# Side-chain changes in a nanobody against a VOC domain-containing protein

The surface that this nanobody covered on its target, a VOC domain-containing protein, was built from two helical stretches and the neighboring loops and strands. It combined hydrophobic side chains with several amides and acidic groups.

Target sequence: MKISHLDHLVLTVADIEITCQFYQSALNFDVITFAENRKALQFGHQKINLHQAGKEFEPKALRPTAGSADLCFIAETPLEKVIEHLQHLNIEIIEGPIERTGAMGKILSIYLRDPDQNLIEISNY

Starting nanobody (VHH): QLQLVESGGGLVQAGGSMRLSCAASRNIDKFQVGWHRQAPGKQRELVAKILKDTTRYADSVKGRFTISRDNTKNTVYLQMNSLKVEDTAVYYCAAVDFKEAELYWGQGTQVTVSS

Structure prediction before any mutation:
Amino acid sequence: MKISHLDHLVLTVADIEITCQFYQSALNFDVITFAENRKALQFGHQKINLHQAGKEFEPKALRPTAGSADLCFIAETPLEKVIEHLQHLNIEIIEGPIERTGAMGKILSIYLRDPDQNLIEISNY
Amino acid sequence: QLQLVESGGGLVQAGGSMRLSCAASRNIDKFQVGWHRQAPGKQRELVAKILKDTTRYADSVKGRFTISRDNTKNTVYLQMNSLKVEDTAVYYCAAVDFKEAELYWGQGTQVTVSS
């Protein structure tokens, strides 16, 4: 038995349109539509599927909850430039830059909140 | 294009209250709207922000200030209670349109808290 990687995850969100707009502008994710009306955020070789809170598609998590996620993204962009970009959009950096331990070793991280108050960590190796 | 006009500033005694208004020239229901302030010789700092019904506050104003919005009037308010001399600043309204990646600022309103 061998799993190679995480392919995608699901976020339950209060407002899909606001979430799409935030991630597209703040993190440069691509908004994709699939299966007629379903939305996802694509970046690199992965995606985040979006469910509207209270109207989640089946099968779903037992307690789909907006704001329950804590996610770390590795940026190819130098963190100094990430910080400048977020400041231009008036997005608060709530902690960092600070050293953390990532899956493959030490990372330098900053933290912010998305529209549902999920914790978003953006890091460089 | 969006215009933001702040109003409601002025002189107030310490311990008093004041409400600031930020009127937008068009609908801002899906915008992130915030109040920032700049005291003399200081950097501009976030005071409070709102996106839909989610609010955040600077620690220095938590429990004393309340941000709210009236979407029928395209207006965002900052209710400031228990004012302190250190709250003296120019207060700016800012709005972020994440769809267009645009940031808009008002011209500011002076708040002066006297002892």
């Amino acid at each position: 038995m061998k799993i190679s990687h995480l392919d995608h995850l699901v976020l339950t969100v209060a407002d899909i349109e606001i979430t799409c707009q935030f991630y597209q502008s703040a993190l440069n994710f691509d908004v994709i539509t699939f299966a007629e009306n379903r939305k996802a955020l694509q970046f690199g070789h992965q995606k985040i599927n979006l469910h509207q809170a209270g109207k989640e598609f089946e099968p779903k998590a037992l307690r789909p909850t907006a704001g329950s996620a804590d996610l770390c993204f590795i940026a190819e962009t130098p963190l100094e430039k990430v910080i400048e970009h977020l400041q231009h959009l008036n997005i608060e950096i709530i902690e960092g830059p600070i050293e953390r331990t990532g899956a493959m070793g030490k990372i330098l991280s900053i933290y912010l909140r998305d529209p549902d108050q999920n914790l978003i960590e953006i890091s460089n190796y | 294009q969006l215009q933001l006009v702040e109003s409601g500033g002025g002189l107030v005694q310490a311990g008093g209250s004041m409400r600031l208004s930020c009127a937008a020239s068009r609908n801002i229901d899906k915008f992130q709207v915030g109040w920032h302030r700049q005291a003399p010789g200081k950097q501009r700092e976030l005071v409070a922000k709102i996106l839909k019904d989610t609010t955040r506050y600077a620690d220095s104003v938590k429990g004393r200030f309340t941000i709210s919005r009236d979407n029928t009037k395209n207006t965002v308010y900052l209710q400031m209670n228990s004012l302190k001399v250190e709250d003296t600043a120019v207060y700016y309204c800012a709005a972020v349109d994440f769809k267009e990646a645009e940031l808009y600022w008002g011209q500011g309103t002076q708040v002066t808290v006297s002892s």

The structures and the effects on binding described here were all computed, so they are plausible estimates and none is a measurement. Residues are numbered sequentially along each chain, without an antibody numbering scheme. Each mutant was compared with its parent, the best design up to that point.

## K99R

Binder K99, in CDR3, lay against target Q21. Changing it to arginine was predicted to leave binding about the same, and the parent was kept. The nanobody adopted a different pose, in which R99 had no consistent partner. Keeping the positive charge was evidently not enough to keep the contact.

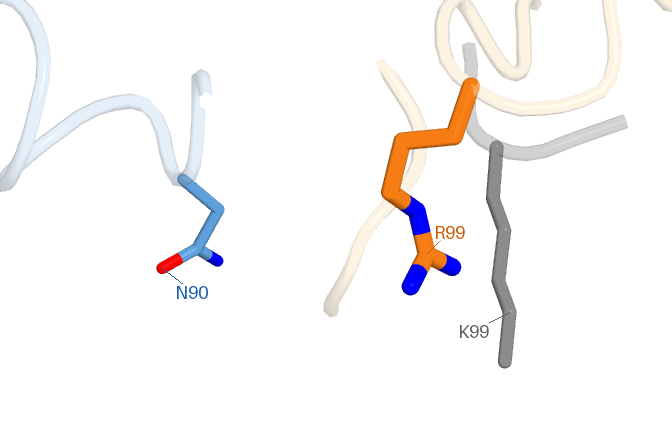
K99R near target N90, with the parent laid onto the new pose, the old side chain in gray, the new one in orange and the target in blue. Dashes in these pictures mark polar contacts in a single prediction; a bond that most other predictions lack is treated as absent in the text.

## K52G

In CDR2, K52 formed a salt bridge with target D15 and touched target I18. The change to glycine was favored by the calculation, and this mutant became the parent. G52 gave up the salt bridge and only grazed I18, so the contacts did not explain the gain. Glycine may have allowed a more comfortable backbone turn.

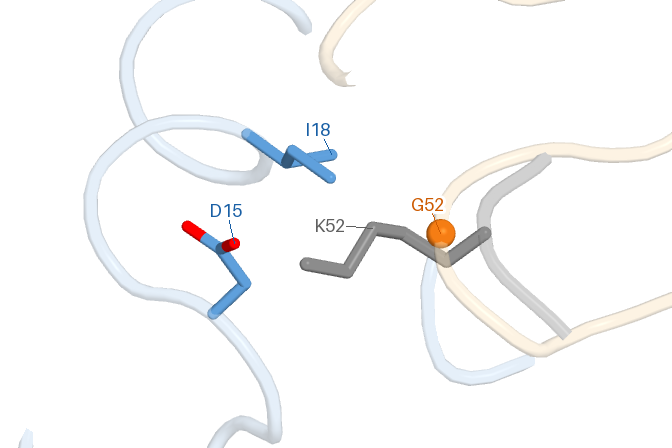
K52G with target D15 and I18.

## K30F and K99D

This mutant replaced two lysines: K30 in CDR1, which now paired with target D15 and rested on I18, and K99, which touched target Q21. It was expected to be a much weaker binder and was dropped. No reliable pose emerged. Losing two positive charges and adding a negative one may have suited the acidic surface poorly, but neither change could be blamed separately.

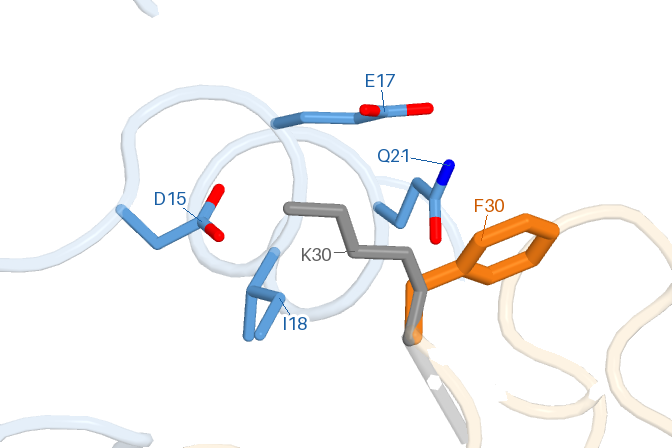
K30F laid onto the parent's pose, with target D15, E17, I18 and Q21.

## L103V

L103 in CDR3 sat against target N90. Shortening it to valine was predicted to improve binding, and the change was carried forward. V103 now contacted target L89, while binder V96 gained a contact with target N90. The smaller side chain probably let CDR3 settle more snugly, with valine against a hydrophobic partner.

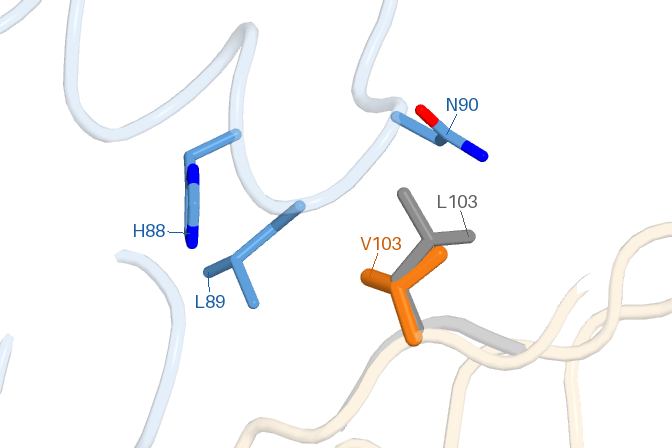
L103V with target H88, L89 and N90.

## A94H

A94, at the base of CDR3, was only in marginal contact with target N90. Histidine here was disfavored by the calculation, so alanine stayed. H94 engaged N90 no more than alanine had, and binder R56 lost its packing against target Q117. The added bulk may have nudged the binder without offering anything in return.

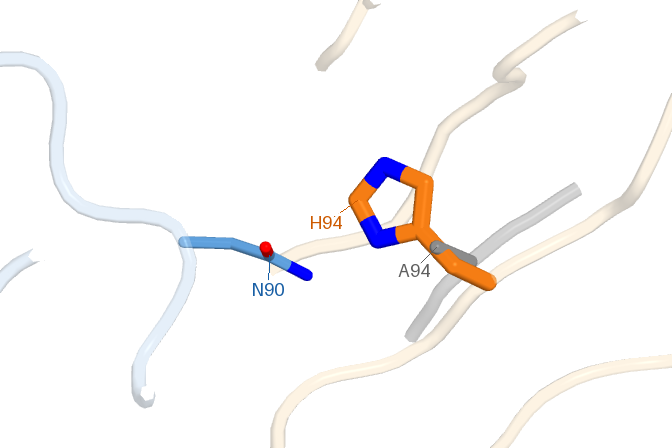
A94H beside target N90.

## R56N and F98Q

R56 in CDR2 formed a salt bridge with target E92 and both hydrogen-bonded and packed with Q117, close to the like-charged target R113. F98 in CDR3 nestled among target Q21, F22, S25 and I91, with a backbone hydrogen bond to S25. Changing them to asparagine and glutamine was predicted to impair binding severely, and the parent stood. The mutant could not be placed with confidence. Loss of the aromatic ring was a plausible cause, although this pair alone could not show it.

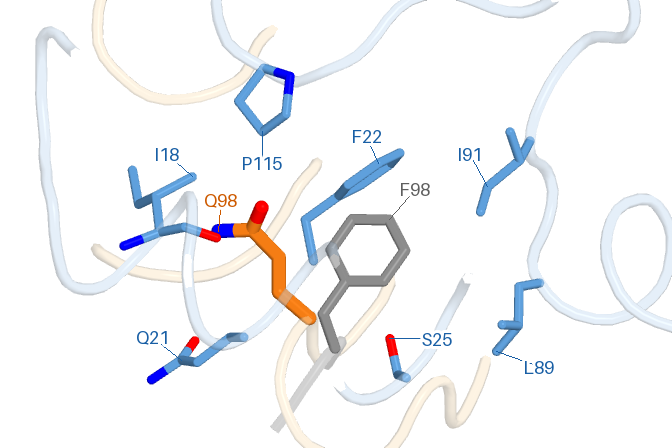
F98Q from the double mutant, laid onto the parent's pose, with target I18, Q21, F22, S25, L89, I91 and P115.

## V96Y

V96 in CDR3 lay against target L89 and N90. The calculation strongly disfavored tyrosine in its place, and valine was retained. There was no dependable pose to inspect, but a large ring probably did not fit where the compact valine had.

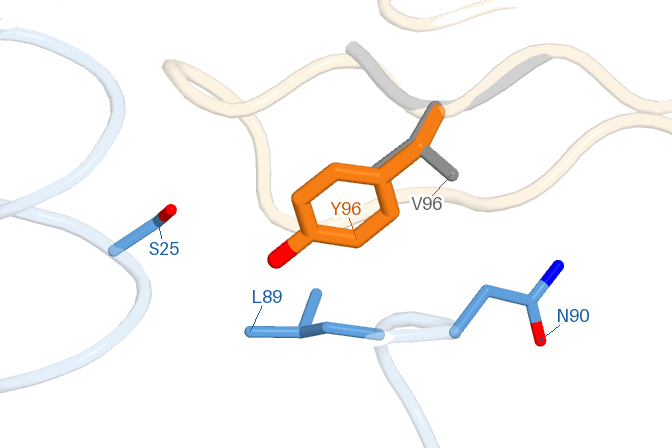
V96Y laid onto the parent's pose, with target S25, L89 and N90.

## A101D

A101 in CDR3 just brushed target S25 and L89. With aspartate there, the nanobody was expected to be a far weaker binder, and the change was discarded. Its placement became uncertain. A carboxylate beside a leucine would likely have had to shed water with no compensating charge, which can make even a lightly contacting position sensitive.

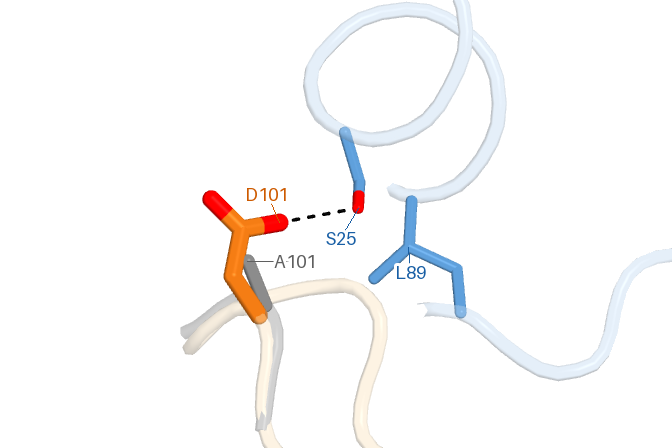
A101D with target S25 and L89.

## K49S and L51V

Both changes were in CDR2, where K49 grazed target N90 and E92, and L51 rested on target I18 and P115. Together they were predicted to improve binding, and both entered the parent.

S49 had no consistent target contact, while V51 kept both hydrophobic partners. Elsewhere, binder V103 gained a contact with target N90. Binder Q32 and T54 lost their hydrogen bonds to the backbone of target N90 and P115, respectively, and binder V96 eased away from target L89. Smaller side chains may have let the interface reseat, but the contacts gave no clear explanation, and the credit belonged to the pair.

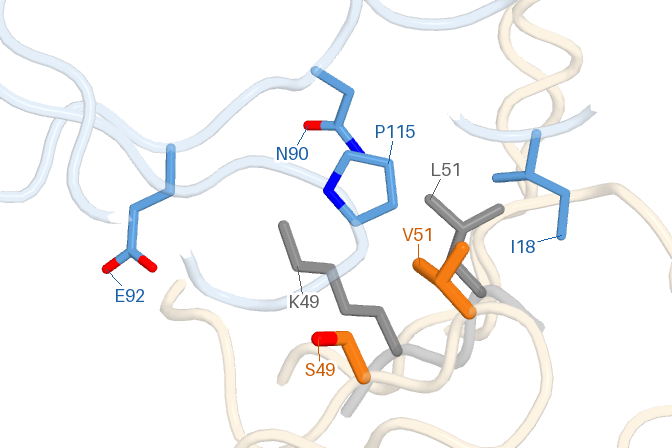
K49S and L51V with target I18, N90, E92 and P115.

## T54V and V96P

T54 in CDR2 contacted target Q117, and V96 by now only skimmed target L89 and N90. The mutant carrying valine and proline at these positions was heavily disfavored by the calculation and set aside. It yielded no trustworthy pose. Proline removes a backbone NH and could have distorted the start of CDR3, though the loss of the threonine hydroxyl may also have mattered.

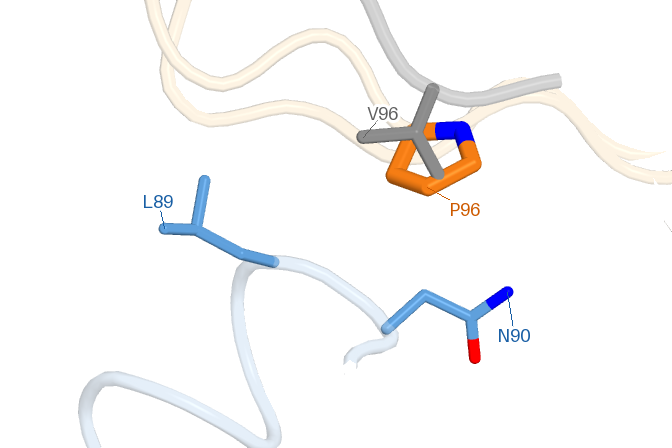
V96P laid onto the parent's pose, with target L89 and N90.

## F98Q

Here binder F98 alone was changed to glutamine. In the parent it touched target Q21, F22 and I91 and hydrogen-bonded to S25 through its backbone. The change was predicted to impair binding greatly and was not kept. Again no convincing pose appeared, so this change was damaging without R56N. A flexible amide presumably could not replace a phenyl ring on this largely hydrophobic patch.

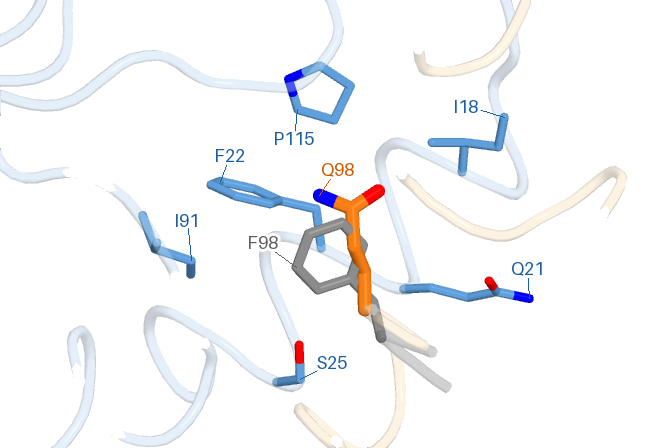
F98Q laid onto the parent's pose, with target I18, Q21, F22, S25, I91 and P115.

## Q32E

Q32 in CDR1 retained only a glancing contact with target N90. Glutamate, nearly identical in shape, was expected to give a much weaker binder, so glutamine stayed. The complex was too uncertain to show new contacts. The likely trouble was the negative charge, or the lost amide donor, near the target backbone at N90.

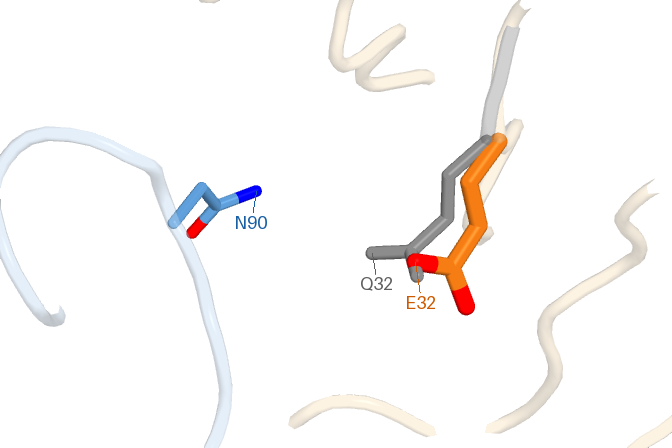
Q32E laid onto the parent's pose, beside target N90.

## R56T

Binder R56 still paired with target E92 while sitting close to target R113. Threonine made little difference to predicted binding, and the parent kept its arginine. T56 lay against target Q117. That contact, along with relief from charge repulsion, may have offset the lost salt bridge.

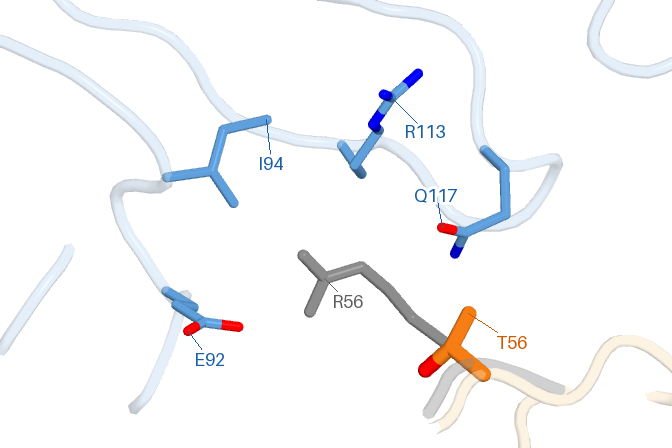
R56T with target E92, I94, R113 and Q117.

## F98L

This change put leucine where binder F98 met target Q21, F22, S25 and I91. The calculation disfavored it by a wide margin, and phenylalanine remained. As with glutamine, no reliable pose was found. Hydrophobicity alone seemed insufficient, suggesting that the site needed the size or flat face of the ring.

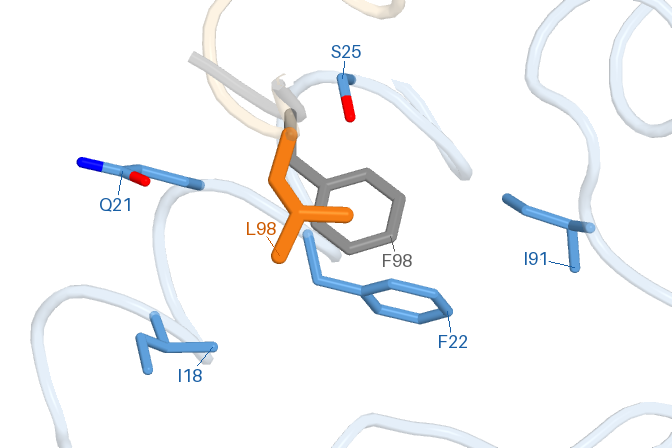
F98L laid onto the parent's pose, with target I18, Q21, F22, S25 and I91.

## V103F

Binder V103 contacted both L89 and N90 of the target. Enlarging it to phenylalanine was predicted to impair binding sharply, and the mutant was rejected. It had no well-defined position on the target. With valine ahead of leucine and phenylalanine far behind valine, limited space was the simplest reading.

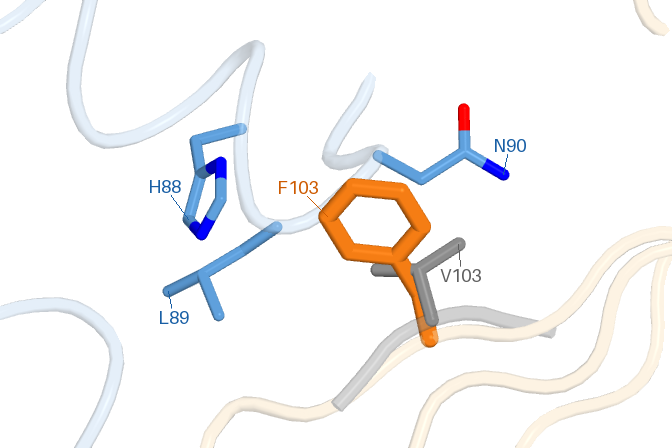
V103F laid onto the parent's pose, with target H88, L89 and N90.

## Q32D and K99G

Binder Q32, lightly touching target N90, became aspartate, and binder K99, against target Q21, became glycine. This mutant was expected to be a far weaker binder, leaving the parent in place. No credible pose resulted. The outcome echoed Q32E and fitted an intolerance of acid at position 32, but glycine could also have loosened CDR3.

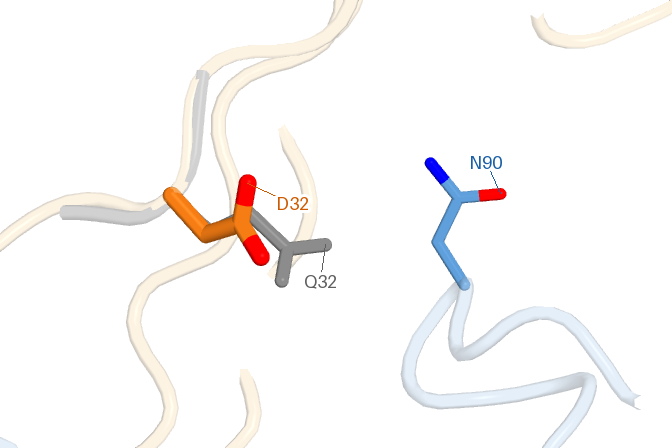
Q32D laid onto the parent's pose, beside target N90.

## The final design and what the target wanted

The best design of the series carried K49S, L51V, K52G and L103V. It was predicted to bind far better than the starting nanobody, although confidence in its modelled interface was only moderate.

Final sequence: QLQLVESGGGLVQAGGSMRLSCAASRNIDKFQVGWHRQAPGKQRELVASIVGDTTRYADSVKGRFTISRDNTKNTVYLQMNSLKVEDTAVYYCAAVDFKEAEVYWGQGTQVTVSS

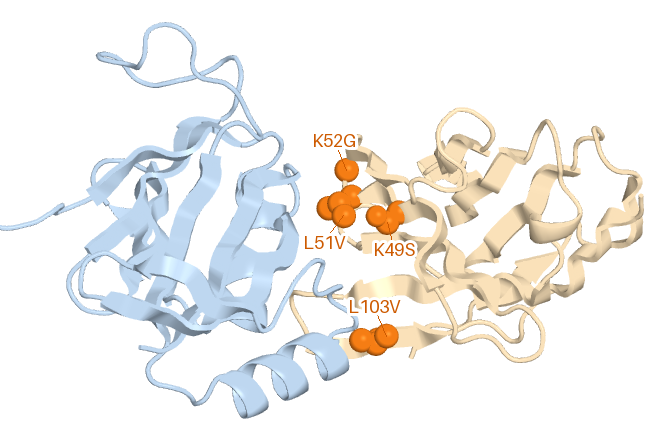
The final complex, with the target in pale blue, the binder in pale orange and the side chains that differ from the start as orange spheres.

The predictions most clearly favored phenylalanine at binder position 98, against target Q21, F22 and I91, where neither glutamine nor leucine could substitute. Near target L89 and N90 they favored compact, nonpolar binder residues: V103, V96, A94 and A101. In CDR2 they preferred small side chains, namely G52 and the combination of S49 with V51, the valine covering target I18 and P115.

Binder K30 formed salt bridges with target D15 and E17, which suggested keeping a positive charge there, though it was never changed alone. Binder L46 on target E92, T54 on target Q117 and K99 on target Q21 added further contacts. The salt bridge from binder R56 to target E92 appeared dispensable, since threonine did about as well.

The calculations argued against bulky rings at binder positions 94, 96 and 103, acidic residues at 32 and 101, and giving up the ring at 98.